# Designing a nanobody against the molybdopterin synthase catalytic subunit

Our target is the molybdopterin synthase catalytic subunit: MIDNWLREIKENPQSKSAGMILIHNGIVRETSKDGKPVKGMKLSYDAKKLNEIIHDIKTKQGIVDVRVWINEGELKVGDDIMIVLVAGRLRTDVFPALQELVGKIKNEVVNEEEIF

Our starting nanobody, numbered sequentially rather than by an antibody scheme: QVQLVESGGGLVQAGGSLRLSCTASGRTSSLFDMAWFRQAPGKEREFLATVYWDDGETYYMDSVKGRFTISRDKGKNTVYLQMDSLKPEDTAVYYCTAGTRESYSASYWGQGTQVTVSS

Every structure and outcome here is a computed prediction, and none comes from an assay.

## 1. A106Y

We begin in CDR3 with A106Y, which ranks worse than the starting design. The alanine rests against target K58 and hydrogen-bonds to it through its backbone. With tyrosine, the model cannot place the binder reliably, perhaps because the ring is too bulky.

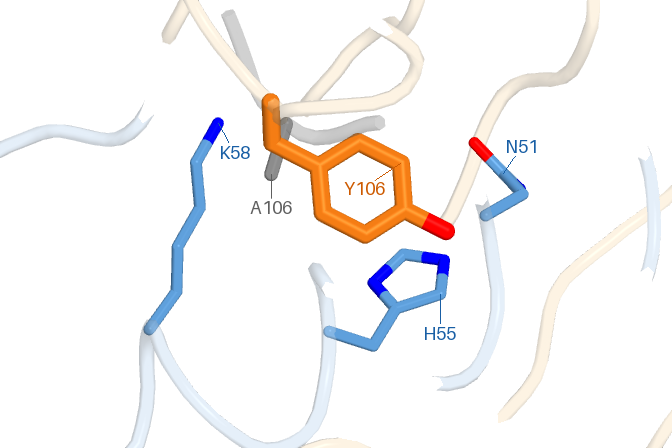
A106Y overlaid on the earlier pose, with the old side chain gray, the new one orange, and target N51, H55 and K58 blue. In every panel, a dashed line is a polar contact in that particular model; the text counts only contacts that most of the models share.

## 2. D55Y, S105V, A106W

Combining D55Y in CDR2 with S105V and A106W also ranks worse. Originally, D55 forms a salt bridge with target K48, while S105 hydrogen-bonds to target N51, H55 and K58. The mutant's placement is uncertain, and we cannot single out a cause.

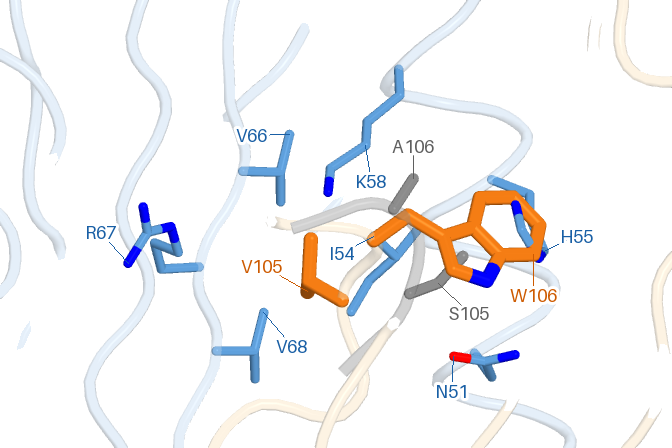
S105V and A106W overlaid on the earlier pose, near target N51, H55, K58 and V66.

## 3. A106W

What about A106W alone? It is predicted to impair binding, again leaving no dependable pose. Two aromatics have now fared poorly here, suggesting little room beside target K58 in the starting arrangement.

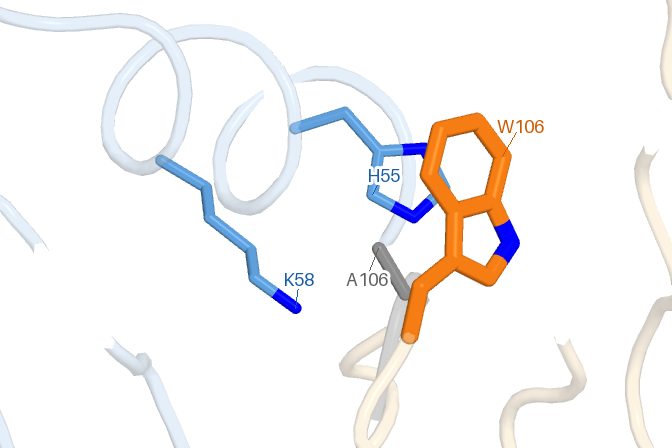
A106W with target H55 and K58.

## 4. F32I, A35H, S103Q

Next come F32I and A35H in CDR1, with S103Q in CDR3, and the mutant ranks worse. F32 had covered target A47, K48 and N51, while the other two only grazed the target. Losing the ring may matter, but the complex is too uncertain to tell.

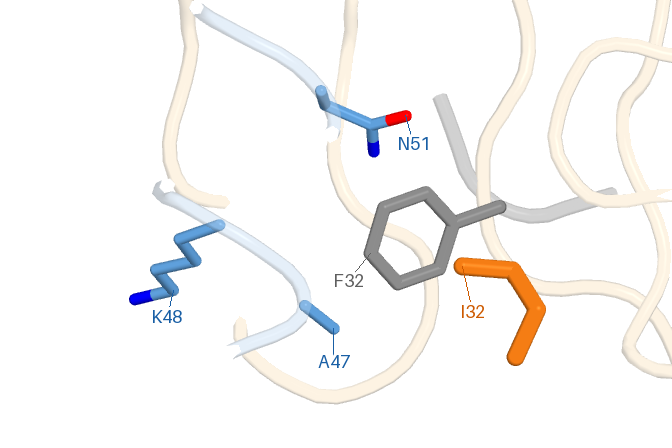
F32I with target A47, K48 and N51.

## 5. S103V

The single mutation S103V is predicted to improve binding. Serine merely brushes target V66, whereas valine nestles against target W5 and R67. A small hydrophobic group plausibly suits the tryptophan ring and the arginine's carbon chain. This mutant becomes the current lead.

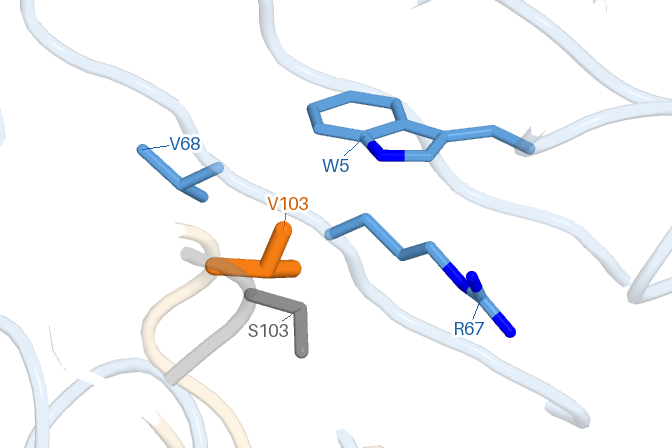
S103V with target W5, R67 and V68.

## 6. S105G

Adding S105G gives a design that ranks far better, and we keep it. In the preceding lead, serine hydrogen-bonds to the backbone of target V66. Glycine instead bonds through its own backbone to target K58. Binder A106 gives up its bond to that lysine, S107 gains one, and Y52 now meets target E52. Removing the side chain probably lets the loop settle more comfortably.

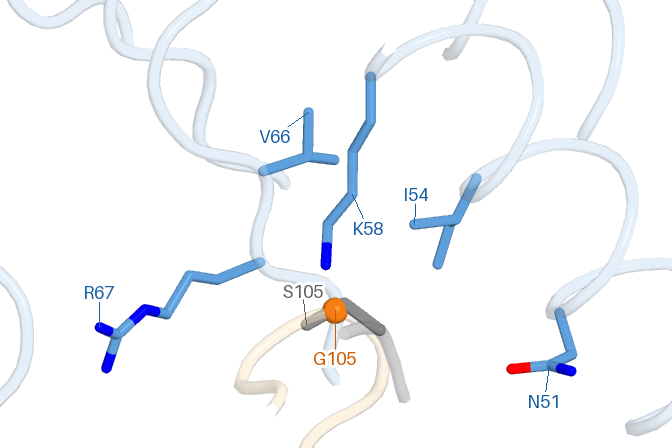
S105G with target N51, I54, K58, V66 and R67.

## 7. D33L

Back in CDR1, D33L ranks about level with the current lead, which stays. Aspartate hydrogen-bonds to target N51 and H55, while leucine hardly reaches N51. Some framework contacts go too, but binder Y52 gains a bond to N51, which may compensate.

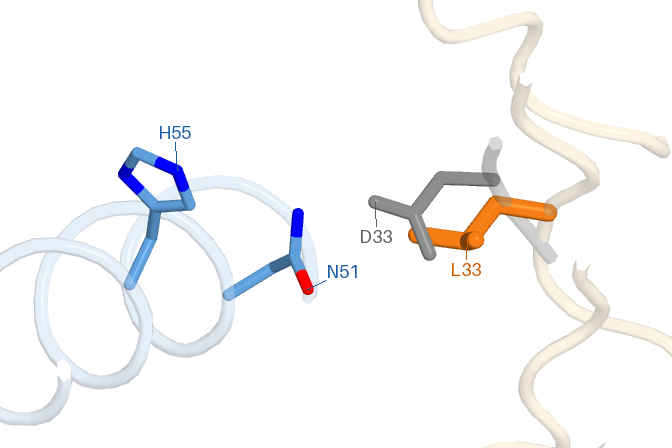
D33L with target N51 and H55.

## 8. D33K

At the same position, D33K is predicted to impair binding severely, and no reliable pose emerges. Leucine also gave up the aspartate's bonds, so their loss is an insufficient explanation. Lysine's length or positive charge is the likelier problem.

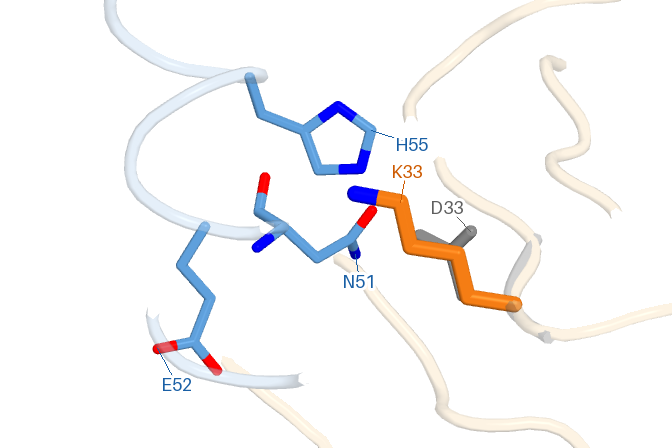
D33K overlaid on the earlier pose, near target N51, E52 and H55.

## 9. D33Y, E57Y, V103Y

Three tyrosines, D33Y, E57Y and V103Y, together rank far worse. They replace the hydrogen bonder at 33, a CDR2 salt bridge to target K48, and the valine against target W5. Crowding is plausible, but without a trustworthy pose we cannot locate it.

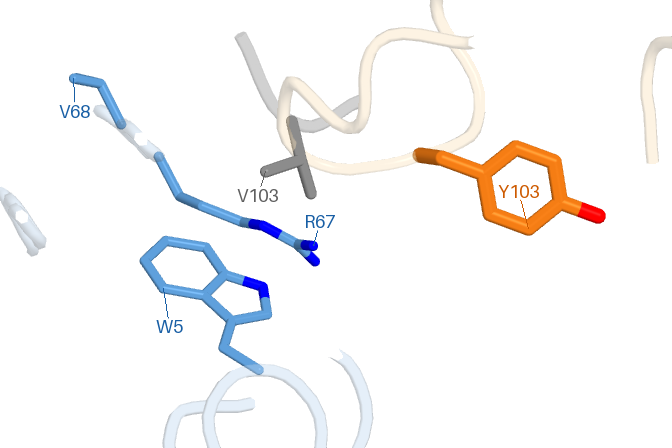
V103Y overlaid on the earlier pose, near target W5, R67 and V68.

## 10. Y104I, S107D

In CDR3, Y104I with S107D is predicted to improve binding. Isoleucine gives up tyrosine's hydrogen bond to target Y45, but lies against the helix at A47, L50, N51 and I54, retaining the backbone pairing with target V68. Aspartate turns a hydrogen bond with target K58 into a salt bridge. Either could help, and both go forward.

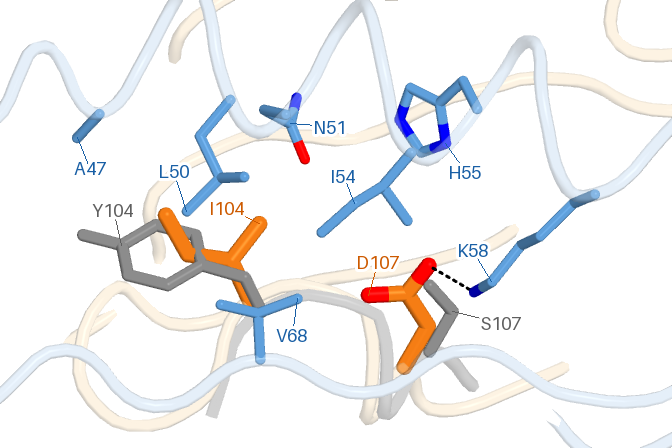
Y104I and S107D with target A47, L50, I54, K58 and V68.

## 11. L31I, E57D, A106L

With L31I, E57D and A106L, the design ranks better and becomes the current lead. Position 31, in CDR1, makes no lasting contact either way. D57 retains the salt bridge to target K48, and binder Y59 gains a hydrogen bond to target D56. Position 106, by now facing target R67, keeps that contact as leucine. More hydrophobic surface there may help, though no mutation is isolated.

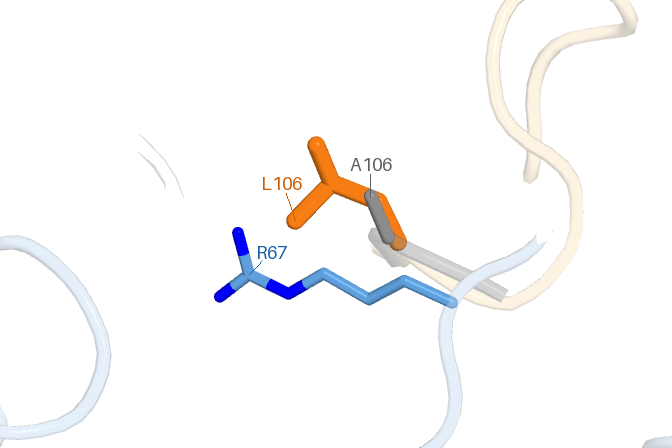
A106L with target R67.

## 12. D57S, I104F

The pair D57S and I104F ranks worse. Serine reduces the salt bridge with target K48 to a hydrogen bond. Phenylalanine keeps isoleucine's contacts and adds target Y45, yet framework contacts with target K58, T59 and G62 disappear. Lost charge or a shifted binder could be responsible.

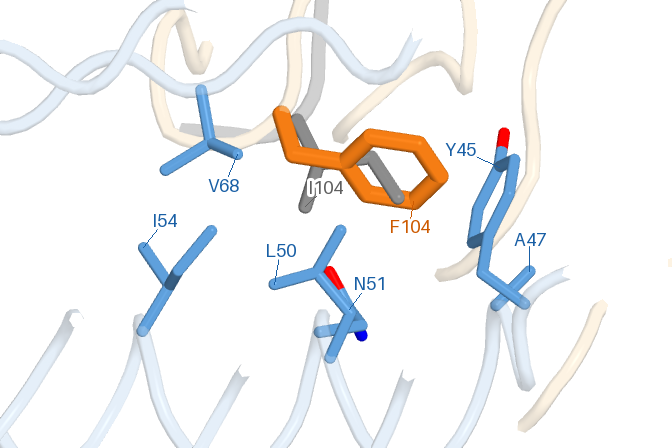
I104F with target Y45, A47, L50, N51 and I54.

## 13. D33E, Y52H

Now take D33E with Y52H, which is predicted to impair binding sharply. Glutamate preserves the bonds to target N51 and H55. In CDR2, however, Y52 had both covered and hydrogen-bonded to target K48, N51 and E52, and histidine only skims K48. That loss is the natural suspect, although framework contacts also fall away.

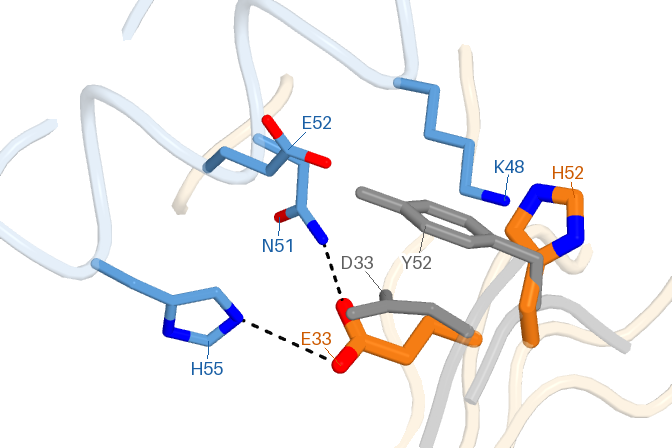
Y52H and D33E with target K48, N51, E52 and H55.

## 14. E102N, V103A

Changing CDR3 with E102N and V103A ranks worse. Position 102 remains peripheral, and alanine still touches target W5. Nearby, binder R101 loses its contact with target A47 and its salt bridge to E72, so the cost may be indirect.

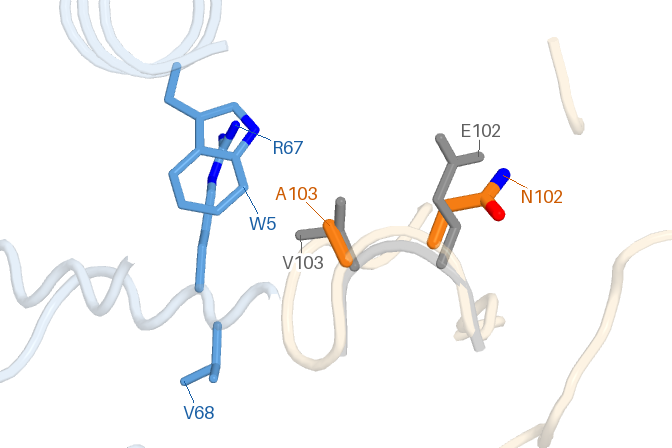
V103A and E102N with target W5, R67 and V68.

## 15. T50Q, Y59A

Two CDR2 mutations, T50Q and Y59A, rank far worse. Threonine sat against target H55, while glutamine only brushes N51. Alanine abandons tyrosine's contacts with target E52 and D56. Binder D33 and F37 also lose H55, suggesting a wider disturbance along the helix.

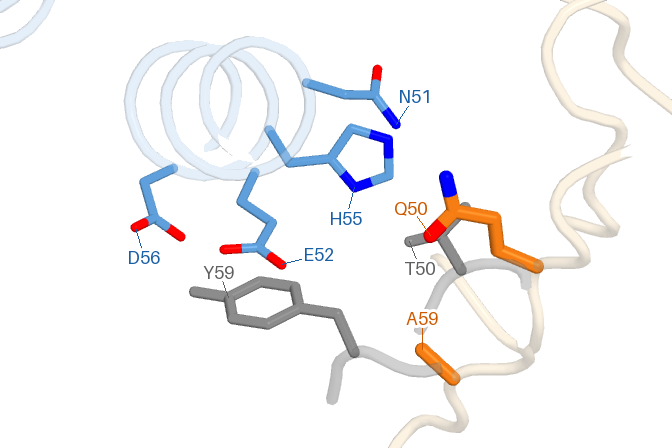
T50Q and Y59A with target N51, E52, H55 and D56.

## 16. Y52K, R101I, I104V

Together, Y52K, R101I and I104V are predicted to impair binding greatly. They remove the tyrosine spanning target K48 to E52, eliminate the charge paired with target E72, and shorten the side chain against target L50. No credible pose remains to separate these effects.

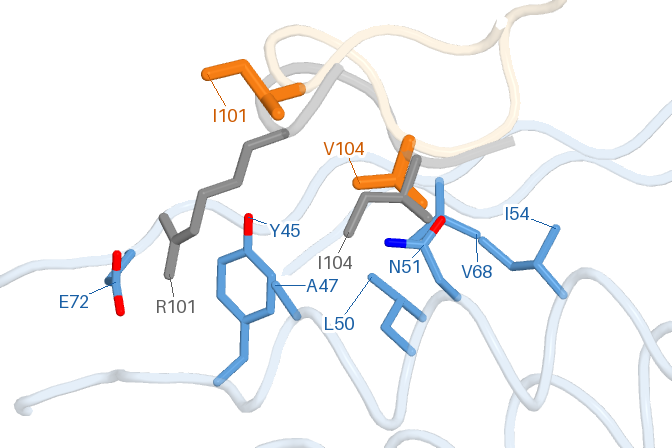
I104V and R101I with target Y45, A47, L50, I54 and E72.

## 17. I104W

On its own, I104W ranks worse. Tryptophan hydrogen-bonds to target Y45 and retains the backbone pairing with V68, but loses N51 and I54. The same framework contacts vanish as in the phenylalanine mutant, suggesting that a large ring here displaces the binder.

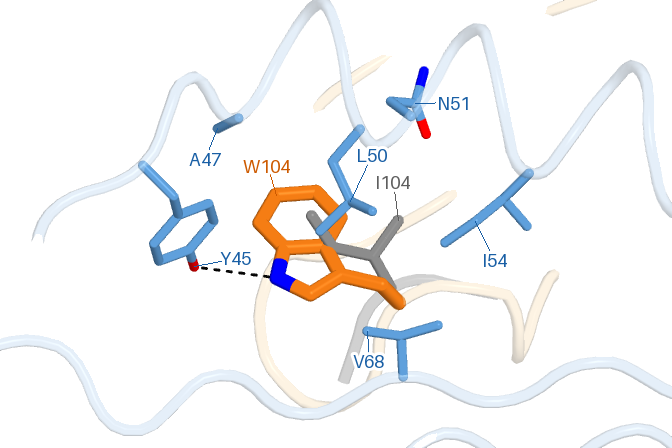
I104W with target Y45, A47, L50, N51, I54 and V68.

## 18. Y52I, G105A, D107F

The combination Y52I, G105A and D107F ranks far worse, and its placement is unresolved. It removes Y52's hydrogen-bonding ring, adds a methyl where glycine approaches target K58, and erases the salt bridge to that lysine. Any of these could contribute.

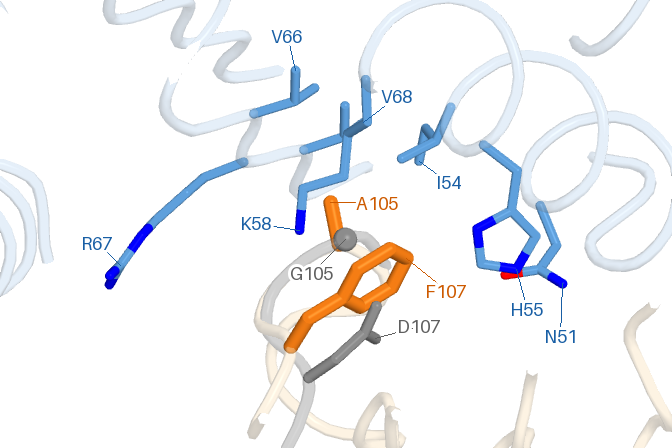
G105A and D107F with target I54, H55, K58, V66 and R67.

## What this target wants

The best design is mutant 11, carrying L31I, E57D, S103V, Y104I, S105G, A106L and S107D. It ranks far better than the start, with a confidently modelled interface.

Its sequence is: QVQLVESGGGLVQAGGSLRLSCTASGRTSSIFDMAWFRQAPGKEREFLATVYWDDGDTYYMDSVKGRFTISRDKGKNTVYLQMDSLKPEDTAVYYCTAGTREVIGLDYWGQGTQVTVSS

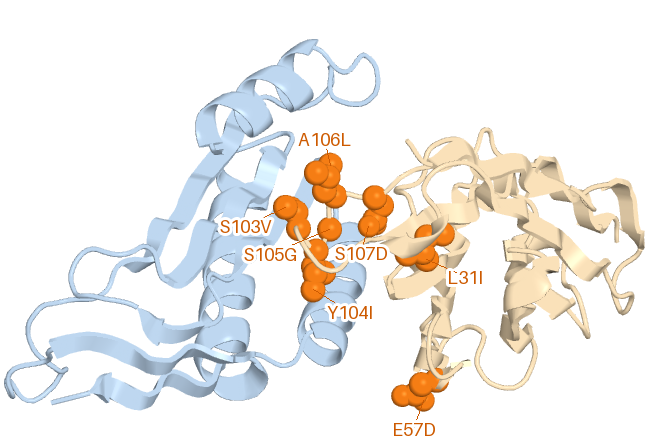
The final complex, with the target pale blue, the binder pale orange and the mutated side chains as orange spheres.

In CDR3, the predictions favor glycine at 105, beside target K58, and valine at 103, against target W5. These are the two individually demonstrated gains. Combined mutations support isoleucine at 104, against target L50 and I54, and leucine at 106, against target R67.

The favored design also complements the target's charges: binder D55 and D57 meet K48, D107 meets K58, and R101 meets E72. Along the target helix, it keeps binder aromatics F32, Y52 and Y59, with T50 and framework F37 and F47 around target H55. Most of these were changed only in groups or not at all, so their individual importance is less certain.

The predictions argue against lysine at binder position 33, although leucine is tolerated there. They also disfavor tryptophan at 104 and, at least in the starting design, large aromatics at 106. Every mutant replacing Y52 ranks far worse, though always with other mutations, so it is prudent to keep that tyrosine.